Engineer: The target is the putative oxidoreductase MSMEI_2347, from Actinomycetes.

Target sequence: MTHIPMIDLNDGTKIPQLGFGVFQIPPEETASAVKAALDIGYRHIDTAEMYQNEKGVGQGVRDAGVDRSEVYITSKLNNGFHKPDDARRAFDGTLSALGFDYVDLFLIHWPLPTLYDGDFVSTWKVLEEFKNDGRARSIGVSNFQVAHLQRLADETDTVPAVNQIEVHPYFANNEVRDYGRQHGIATEAWSPIAQGKVLGDDVVTRIAEATGKSPAQVVLRWHIQRGDIVFPKSVTLQRIKDNFGLFDFELGDADFEALSALDKGEAGRIGPNPDTFDYVPE

Starting minibinder: LRGLEPGSAEYRLALHMMPFFISYARWYRRKNGQDVPVRELVKAFLIYMNVELPPEETERLIVAFMDLDL

Co-folded model of the target and the binder:
């Protein structure tokens, strides 16, 4: 059984560095995928209310028969529920959908600085309530830029345990990541393989050929070695297995540096800019 | 849905994506004053719903929704 490294969080808890990310698919298919990942050996599941799959995640964990305390589950607050009473009701809904009485990590999904009068601080204070009452063992944020993180530091008492942000070789997002590390905030990477765009890069394919690993494994191993927490998404059994196989090889310094040199700064960003993103689901 | 077999896993996924597509398309029109291009709609789903698909599977989804009127 491969042993997944654990990352120490700033609140004294630990999170598995490799997780399994779920996405918006029918609950039955979500449950099957989660069960398959747990059967392979994953112990960290990343989801969100906006993915509309929390019921399937809960069912998959129960179907796998793994003790709830052995599985690290993350969910995230839907963009429509930043107002404090809405956030409280949404969190109740998340626990009900999962079928558990706690989550290991709960995140504000997007800062939405142009909505809610720019007030994500009151939202964060509600998450502090969830941490204080034990229903969220850790709380964190997603898509927060340096200025957003500084505002939480200035106006609240709890430093986020993580910040889940876009990170891949074409957009290393080092400004936000470095701020986080300086302040005890772990980085979780979404779109870790740039939606596949990086897999055809000559640097990636050369290393994959030399190591006998897939391009995806090479890029995911790069994240592991730089300290990112990753949770690649897949519903195919083979891809779920391949993404788990990151700990039987290492990238040498030259290869790691070559991958890191692919960074294009903001030109490499493929997702929306968190300073202006304001999509709210209906 | 063009190119997808009714009852298949891909067909069921496409139908499950429709609530997001409708919501995003309405938001996009309010924000931009134009209908969302299908390619942008699929891209938005993959990124905002944190989905990683191979490029060839992504292209199949784009083709499947090419005639969608939202």
């Amino acid at each position: 059984m491969t042993h997944i490294p654990m990352i120490d969080l700033n609140d004294g808890t630990k999170i598995p560095q490799l997780g399994f990310g779920v996405f918006q698919i029918p609950p039955e298919e979500t449950a099957s995928a989660v069960k398959a990942a747990l059967d392979i050996g994953y112990r960290h599941i990343d989801t969100a209310e906006m993915y509309q799959n929390e019921k399937g995640v809960g069912q998959g964990v129960r179907d796998a028969g793994v003790d709830r305390s052995e599985v690290y589950i993350t969910s995230k607050l839907n963009n429509g529920f930043h107002k404090p009473d809405d956030a409280r009701r949404a969190f109740d809904g998340t626990l009900s959908a999962l079928g558990f009485d706690y989550v290991d990590l709960f995140l504000i999904h997007w800062p939405l600085p142009t909505l809610y009068d720019g007030d994500f601080v009151s939202t964060w204070k509600v998450l502090e309530e969830f941490k204080n009452d034990g229903r969220a063992r850790s709380i964190g944020v997603s898509n927060f830029q340096v200025a957003h993180l500084q505002r939480l530091a200035d106006e609240t008492d709890t430093v986020p345990a993580v910040n889940q942000i876009e990170v891949h070789p074409y957009f290393a997002n080092n400004e936000v990541r470095d701020y986080g590390r300086q302040h005890g905030i772990a980085t979780e990477a979404w779109s870790p393989i740039a939606q596949g765009k990086v897999l055809g890069d000559d640097v990636v394919t050369r290393i994959a050929e030399a190591t006998g690993k897939s391009p995806a494994q090479v890029v995911l191993r790069w994240h592991i070695q730089r300290g990112d927490i990753v949770f690649p998404k897949s519903v195919t059994l083979q891809r779920i297995k391949d993404n788990f196989g990151l700990f039987d090889f290492e990238l040498g310094d030259a290869d790691f540096e070559a991958l890191s040199a692919l960074d294009k700064g903001e030109a490499g960003r493929i997702g929306p800019n968190p300073d202006t993103f304001d999509y709210v689901p209906e | 849905l063009r190119g997808l077999e009714p009852g298949s896993a891909e067909y069921r996924l496409a139908l499950h994506m429709m609530p997001f597509f409708i919501s995003y398309a309405r938001w996009y029109r309010r924000k931009n004053g134009q209908d969302v291009p299908v390619r942008e709609l699929v891209k938005a789903f993959l990124i905002y719903m944190n989905v990683e698909l191979p490029p060839e599977e992504t292209e199949r989804l784009i083709v499947a929704f090419m005639d969608l009127d939202l």

Analyst: All structures and binding outcomes here are computed predictions, not experimental measurements.

Engineer: The first round is I47→F, in the binder's second helix. What happens?

Analyst: Predicted affinity falls, so the starting design remains the parent, the best design so far. I47 rests against the target's W190, Q195, I270 and G271. The phenylalanine variant cannot be placed reliably, so it is only an inference that the rigid ring fits this spot less well.

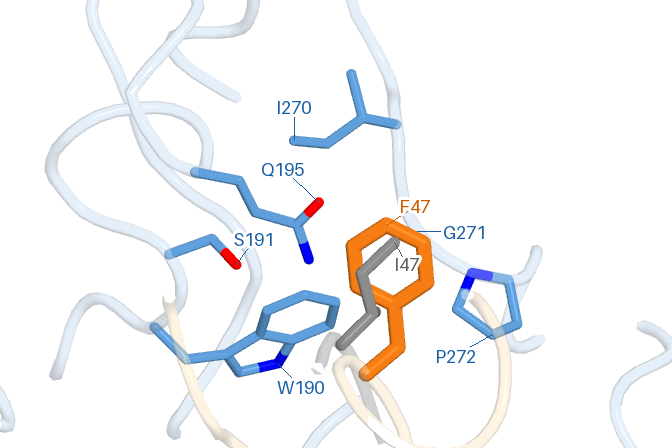
I47→F near the target's W190, Q195, I270 and G271, with the old side chain in gray, the new one in orange and target residues in blue. Dashes in these pictures mark polar contacts in a single prediction; the text goes by what most predictions agree on, which may be fewer bonds.

Engineer: What about M49→P, at the end of that helix?

Analyst: It is strongly disfavored by the calculation and is dropped. The methionine lies against the target's M50 and Y51, whereas the variant has no dependable binding mode. Proline removes a long, flexible side chain and constrains the backbone, and either could be responsible.

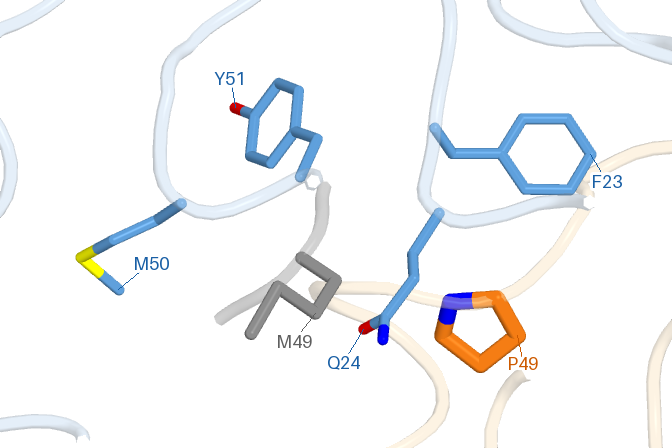
M49→P, laid onto the parent's pose, with the target's F23, Q24, M50 and Y51.

Engineer: And P54→D, in the loop that follows?

Analyst: Predicted affinity rises, and this becomes the parent. Both residues only graze the target's R239, though a negative charge may suit that neighbor. Elsewhere, binder A9 and L13 reach target V235 and F23, and binder M49 gains a backbone hydrogen bond to target K233. Binder R12 loses its salt bridge to target E29, and binder H16 and F45 lose contacts with target Q24. No single contact clearly explains the gain.

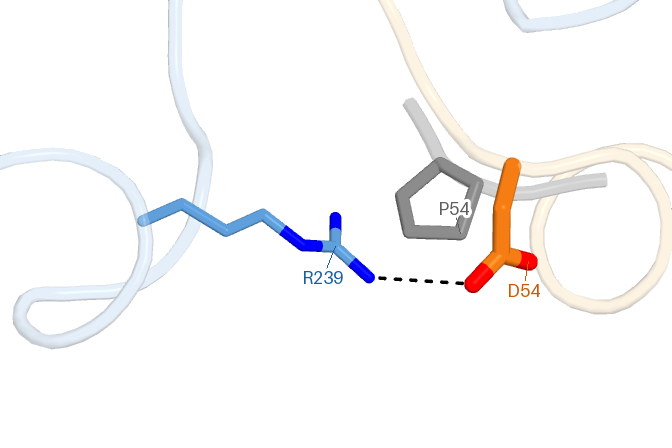
P54→D beside the target's R239.

Engineer: How does I47→F fare on this new parent?

Analyst: It brings a large predicted loss, and isoleucine stays. Here I47 touches the target's W190 and G271. The variant yields no trustworthy complex, so the cause cannot be traced to particular contacts.

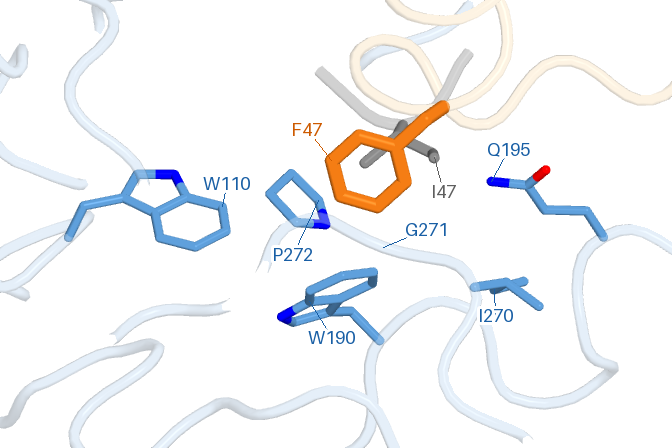
I47→F with the target's W110, W190, Q195, I270 and G271.

Engineer: What does G3→N do, in the loop near the binder's N terminus?

Analyst: It is predicted to be neutral, and the parent is unchanged. Neither residue makes lasting contact with the target, so the added amide has no evident partner there.

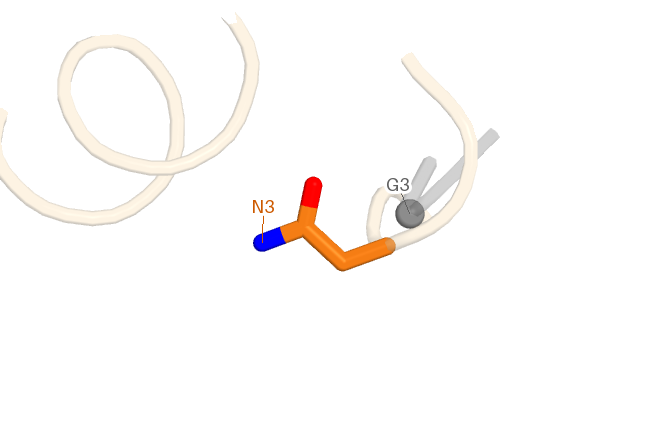
G3→N, with no target residue close enough to draw.

Engineer: Next is L13→R + S23→D, both in the first helix.

Analyst: The pair is predicted to be beneficial, and both edits carry forward. L13 touched the target's F23, while R13 lies along target I25 and V235 and forms a salt bridge with E29. Arginine offers both a greasy stem and a charged tip. D23 keeps serine's hydrogen bonds to target Y279 and the E282 backbone and now presses against both residues, although it brings like charges together at E282.

Nearby, binder Y24 and W27 gain contact with target F277, and binder F20 shifts from target Y279 to Q52. Binder A9 leaves target V235, and binder R30 loses its salt bridge to target E282. Since the edits come together, neither can take the credit alone.

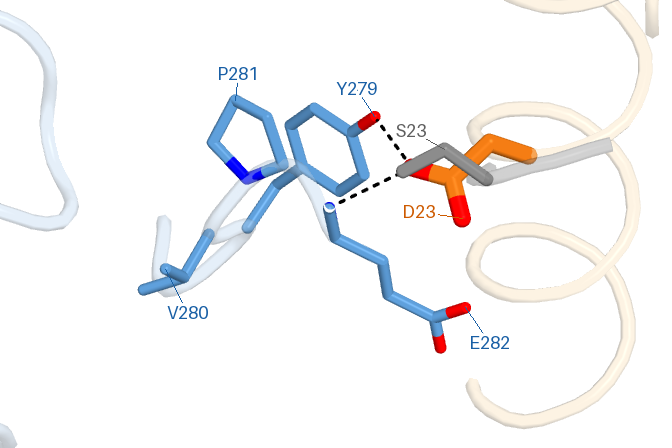
S23→D beside the target's Y279, V280, P281 and E282.

Engineer: With those in place, what comes of I47→F?

Analyst: The calculation disfavors it, so the parent stands. The ring keeps isoleucine's contacts with target Q195 and I270 and adds S191 and G271. Binder M17 and M49 also gain contacts, but binder N50 loses its packing against target K233 and its hydrogen bond to the S191 backbone. The extra bulk may disturb the neighboring loop.

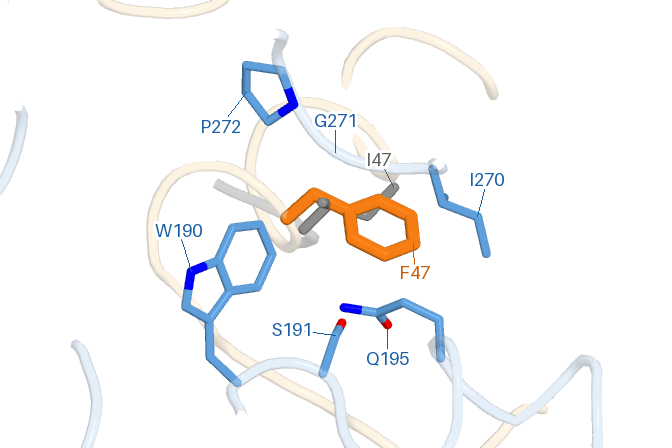
I47→F among the target's W190, S191, Q195, I270 and G271.

Engineer: What about Y24→R, in the first helix?

Analyst: Predicted affinity falls sharply, and tyrosine is retained. Y24 sits against the target's F277 and Y279, and the arginine variant finds no convincing position. A flexible, charged chain is probably a poor substitute for a ring on this aromatic patch.

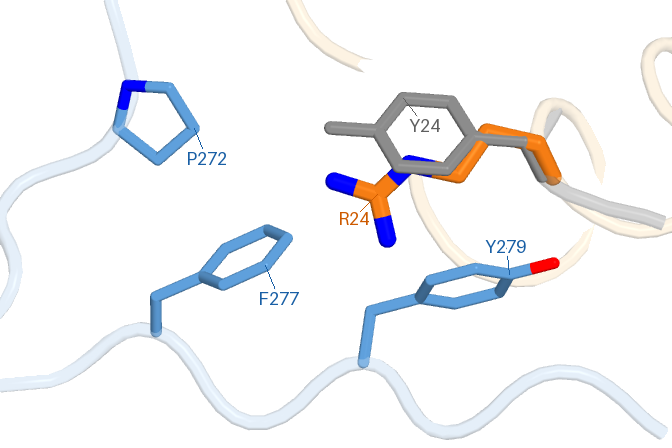
Y24→R, laid onto the parent's pose, with the target's P272, F277 and Y279.

Engineer: And N50→A, just after the second helix?

Analyst: That is predicted to be highly damaging and is not kept. Alanine still touches the target's W190 and K233, but cannot make asparagine's hydrogen bond to the S191 backbone. Farther away, binder Y24 and W27 lose target F277, while binder F20, F45 and I47 pick up other contacts. Asparagine may help set the loop's shape, and with it the seating of the whole binder.

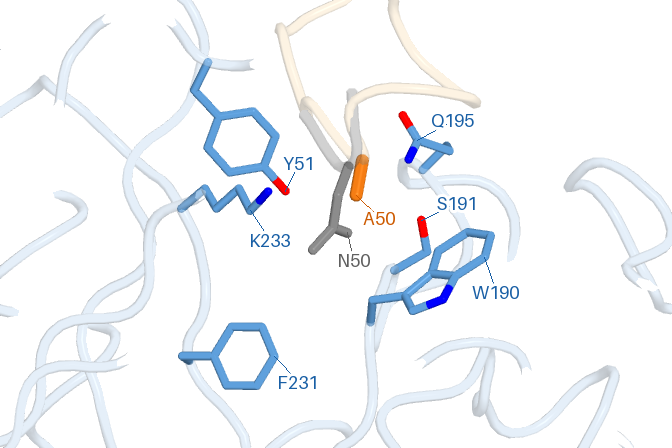
N50→A with the target's Y51, W190, S191 and K233.

Engineer: How about W27→Y + D54→P, changing the first helix and restoring the loop's proline?

Analyst: Together they are predicted to be tolerated, with no gain, so the parent stays. Like tryptophan, Y27 lies against the target's F277, D278 and Y279 and hydrogen-bonds to D278, and it adds a bond to that residue's backbone. In this parent D54 forms a salt bridge with target R239, which proline gives up. The effects may cancel, or both may be small.

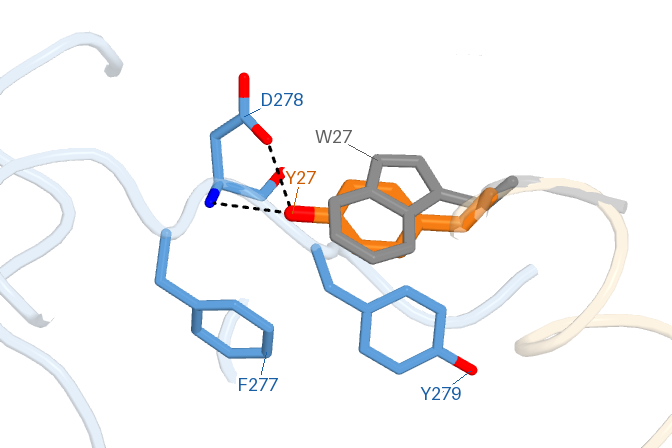
W27→Y against the target's F277, D278 and Y279.

Engineer: What does E57→M do, in the third helix?

Analyst: The result is a large predicted loss, and glutamate remains. E57 forms a salt bridge with the target's R239, whereas methionine settles against target F23. Binder W27 also loses its hydrogen bond to target D278, and binder D23 and M49 lose packing against target Y279 and Q24. The new hydrophobic contact apparently cannot replace the charge pair.

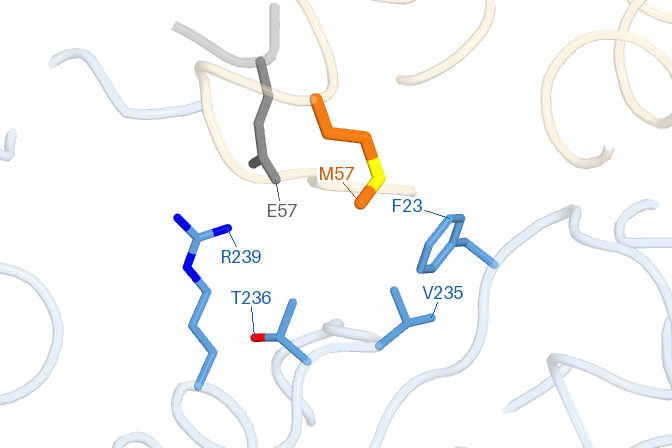
E57→M near the target's F23, V235, T236 and R239.

Engineer: Next is L46→Q, in the second helix.

Analyst: It is predicted to be strongly deleterious and is discarded. L46 only brushes the target's Q195, and the variant has no reliable placement, so the contacts do not explain this. Leucine may support the binder's own fold in a way polar glutamine cannot.

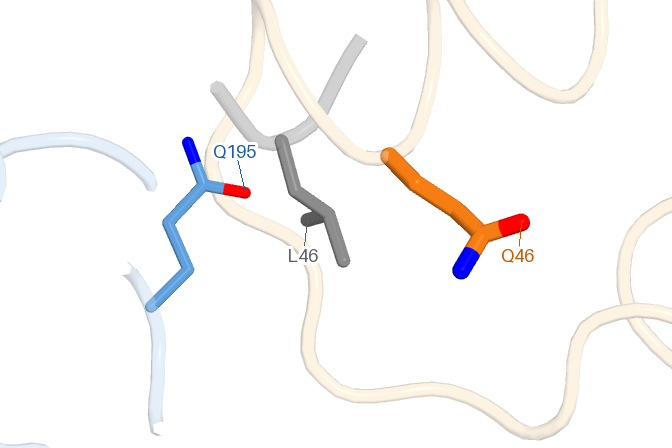
L46→Q beside the target's Q195.

Engineer: And I47→A, next door?

Analyst: Predicted affinity is about the same, and the parent keeps isoleucine. Packing against target Q195 and I270 gives way to glancing contacts with them and their neighbors. Binder R30 regains its salt bridge to target E282, while binder N50 loses its bond to target S191. Filling this site seems unnecessary.

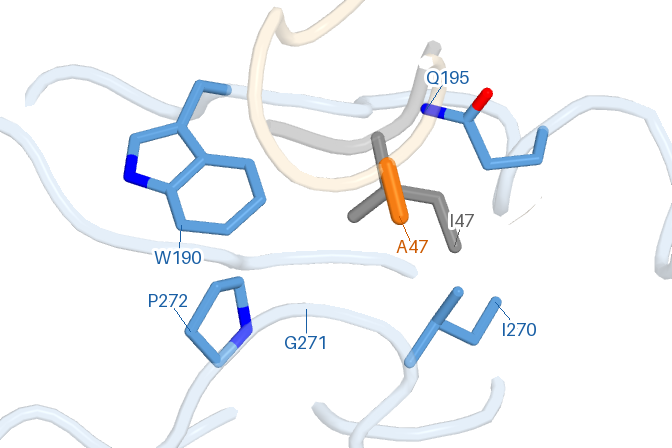
I47→A with the target's W190, Q195, I270, G271 and P272.

Engineer: What happens with F20→S, in the first helix?

Analyst: It is favored by the calculation and joins the parent. Phenylalanine lay against the target's Q24 and Q52, both polar, whereas serine hydrogen-bonds to Q24. Binder Y48 gains contact with target W110, and binder M49 with target M50. A small hydroxyl side chain may suit the glutamines better and let the second helix settle. Binder N50 loses its bond to target S191 here too, so that bond alone is unlikely to explain the N50→A result.

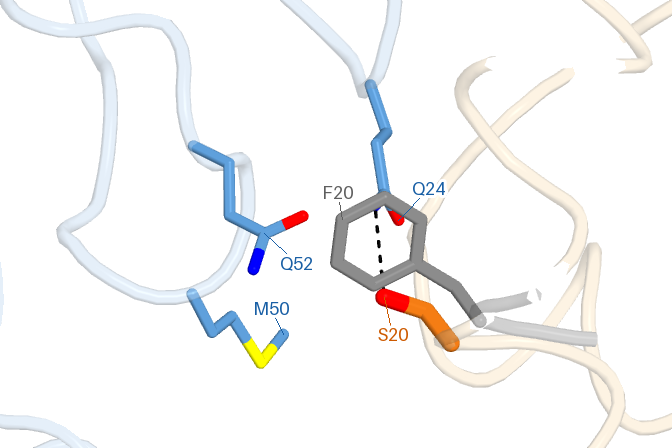
F20→S near the target's Q24, M50 and Q52.

Engineer: What about I22→L + V63→E, in the first and third helices?

Analyst: The pair is predicted to be neutral and is not adopted. Neither position engages the target consistently, before or after, which may be why even a new charge makes little difference.

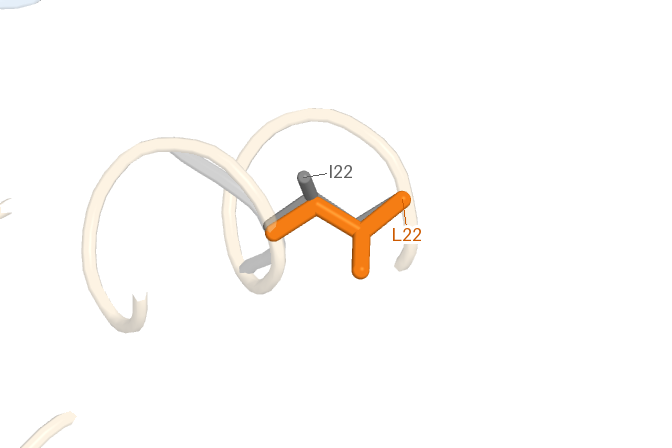
I22→L, with no target residue near enough to show.

Engineer: How does I47→F do on the parent carrying S20?

Analyst: It gives a predicted loss and is set aside. The ring extends beyond target Q195 and I270 to W190, G271 and P272. Binder R30 regains target E282, but binder Y48 loses target W110, binder W27 loses its hydrogen bond to target D278, and binder M49 trades a backbone bond to target K233 for one to Y51. Phenylalanine is disfavored on every parent tried, perhaps because making room for it shifts other contacts.

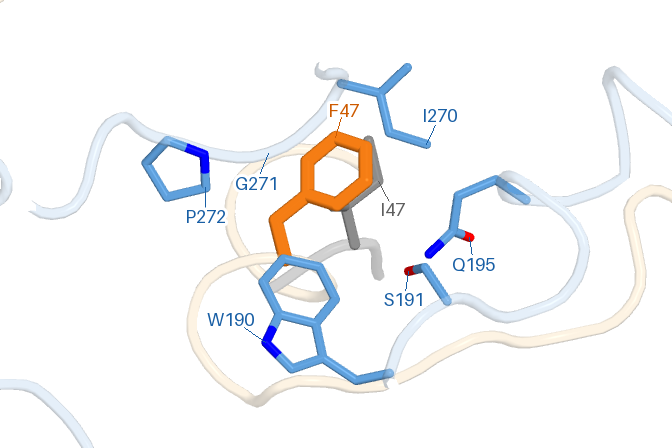
I47→F amid the target's W190, Q195, I270, G271 and P272.

Engineer: And Q34→E, in the loop after the first helix?

Analyst: Predicted affinity is essentially unchanged, and the parent stands. Neither the amide nor the acid holds a contact with the target.

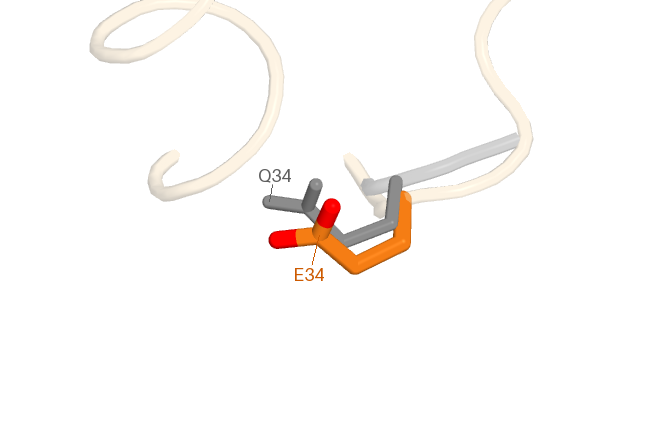
Q34→E, with no target residue within drawing range.

Engineer: Which design comes out best overall?

Analyst: The one carrying L13→R + F20→S + S23→D + P54→D. Its predicted binding is far better than that of the starting design, and its interface is modelled with confidence.

Final sequence: LRGLEPGSAEYRRALHMMPSFIDYARWYRRKNGQDVPVRELVKAFLIYMNVELDPEETERLIVAFMDLDL

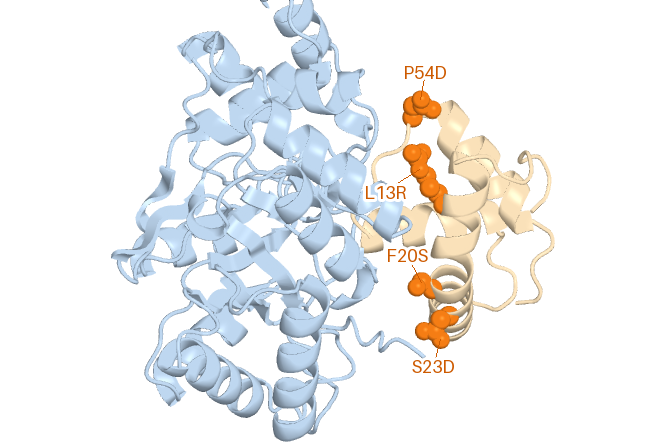
The whole final complex, with the target in pale blue, the binder in pale orange and the side chains that differ from the start as orange spheres.

Engineer: So what does this target want from a binder?

Analyst: Along the first helix, the predictions favor a small hydrogen-bonding residue at 20, facing target Q24, and aromatic rings at 24 and 27 against target F277 and Y279. Binder R13, by target E29, and binder D23, by target Y279, are favored as a pair. Binder H16 and M17 cover the target's F23 to P26 stretch, and binder R12 and K31 pair with target E29 and D278, though no edit tests these.

In the second helix and its loop, the predictions favor keeping leucine at 46, methionine at 49 against target M50 and Y51, and asparagine at 50 by target W190 and K233. Binder Y48, V51 and E52 add untested contacts. Acidic side chains at 54 and 57 appear to suit target R239, with the larger effect at 57.

The calculation disfavors arginine at 24, glutamine at 46, proline at 49, alanine at 50 and methionine at 57. At 47 it accepts isoleucine or alanine but disfavors phenylalanine, even where the ring touches more of the target.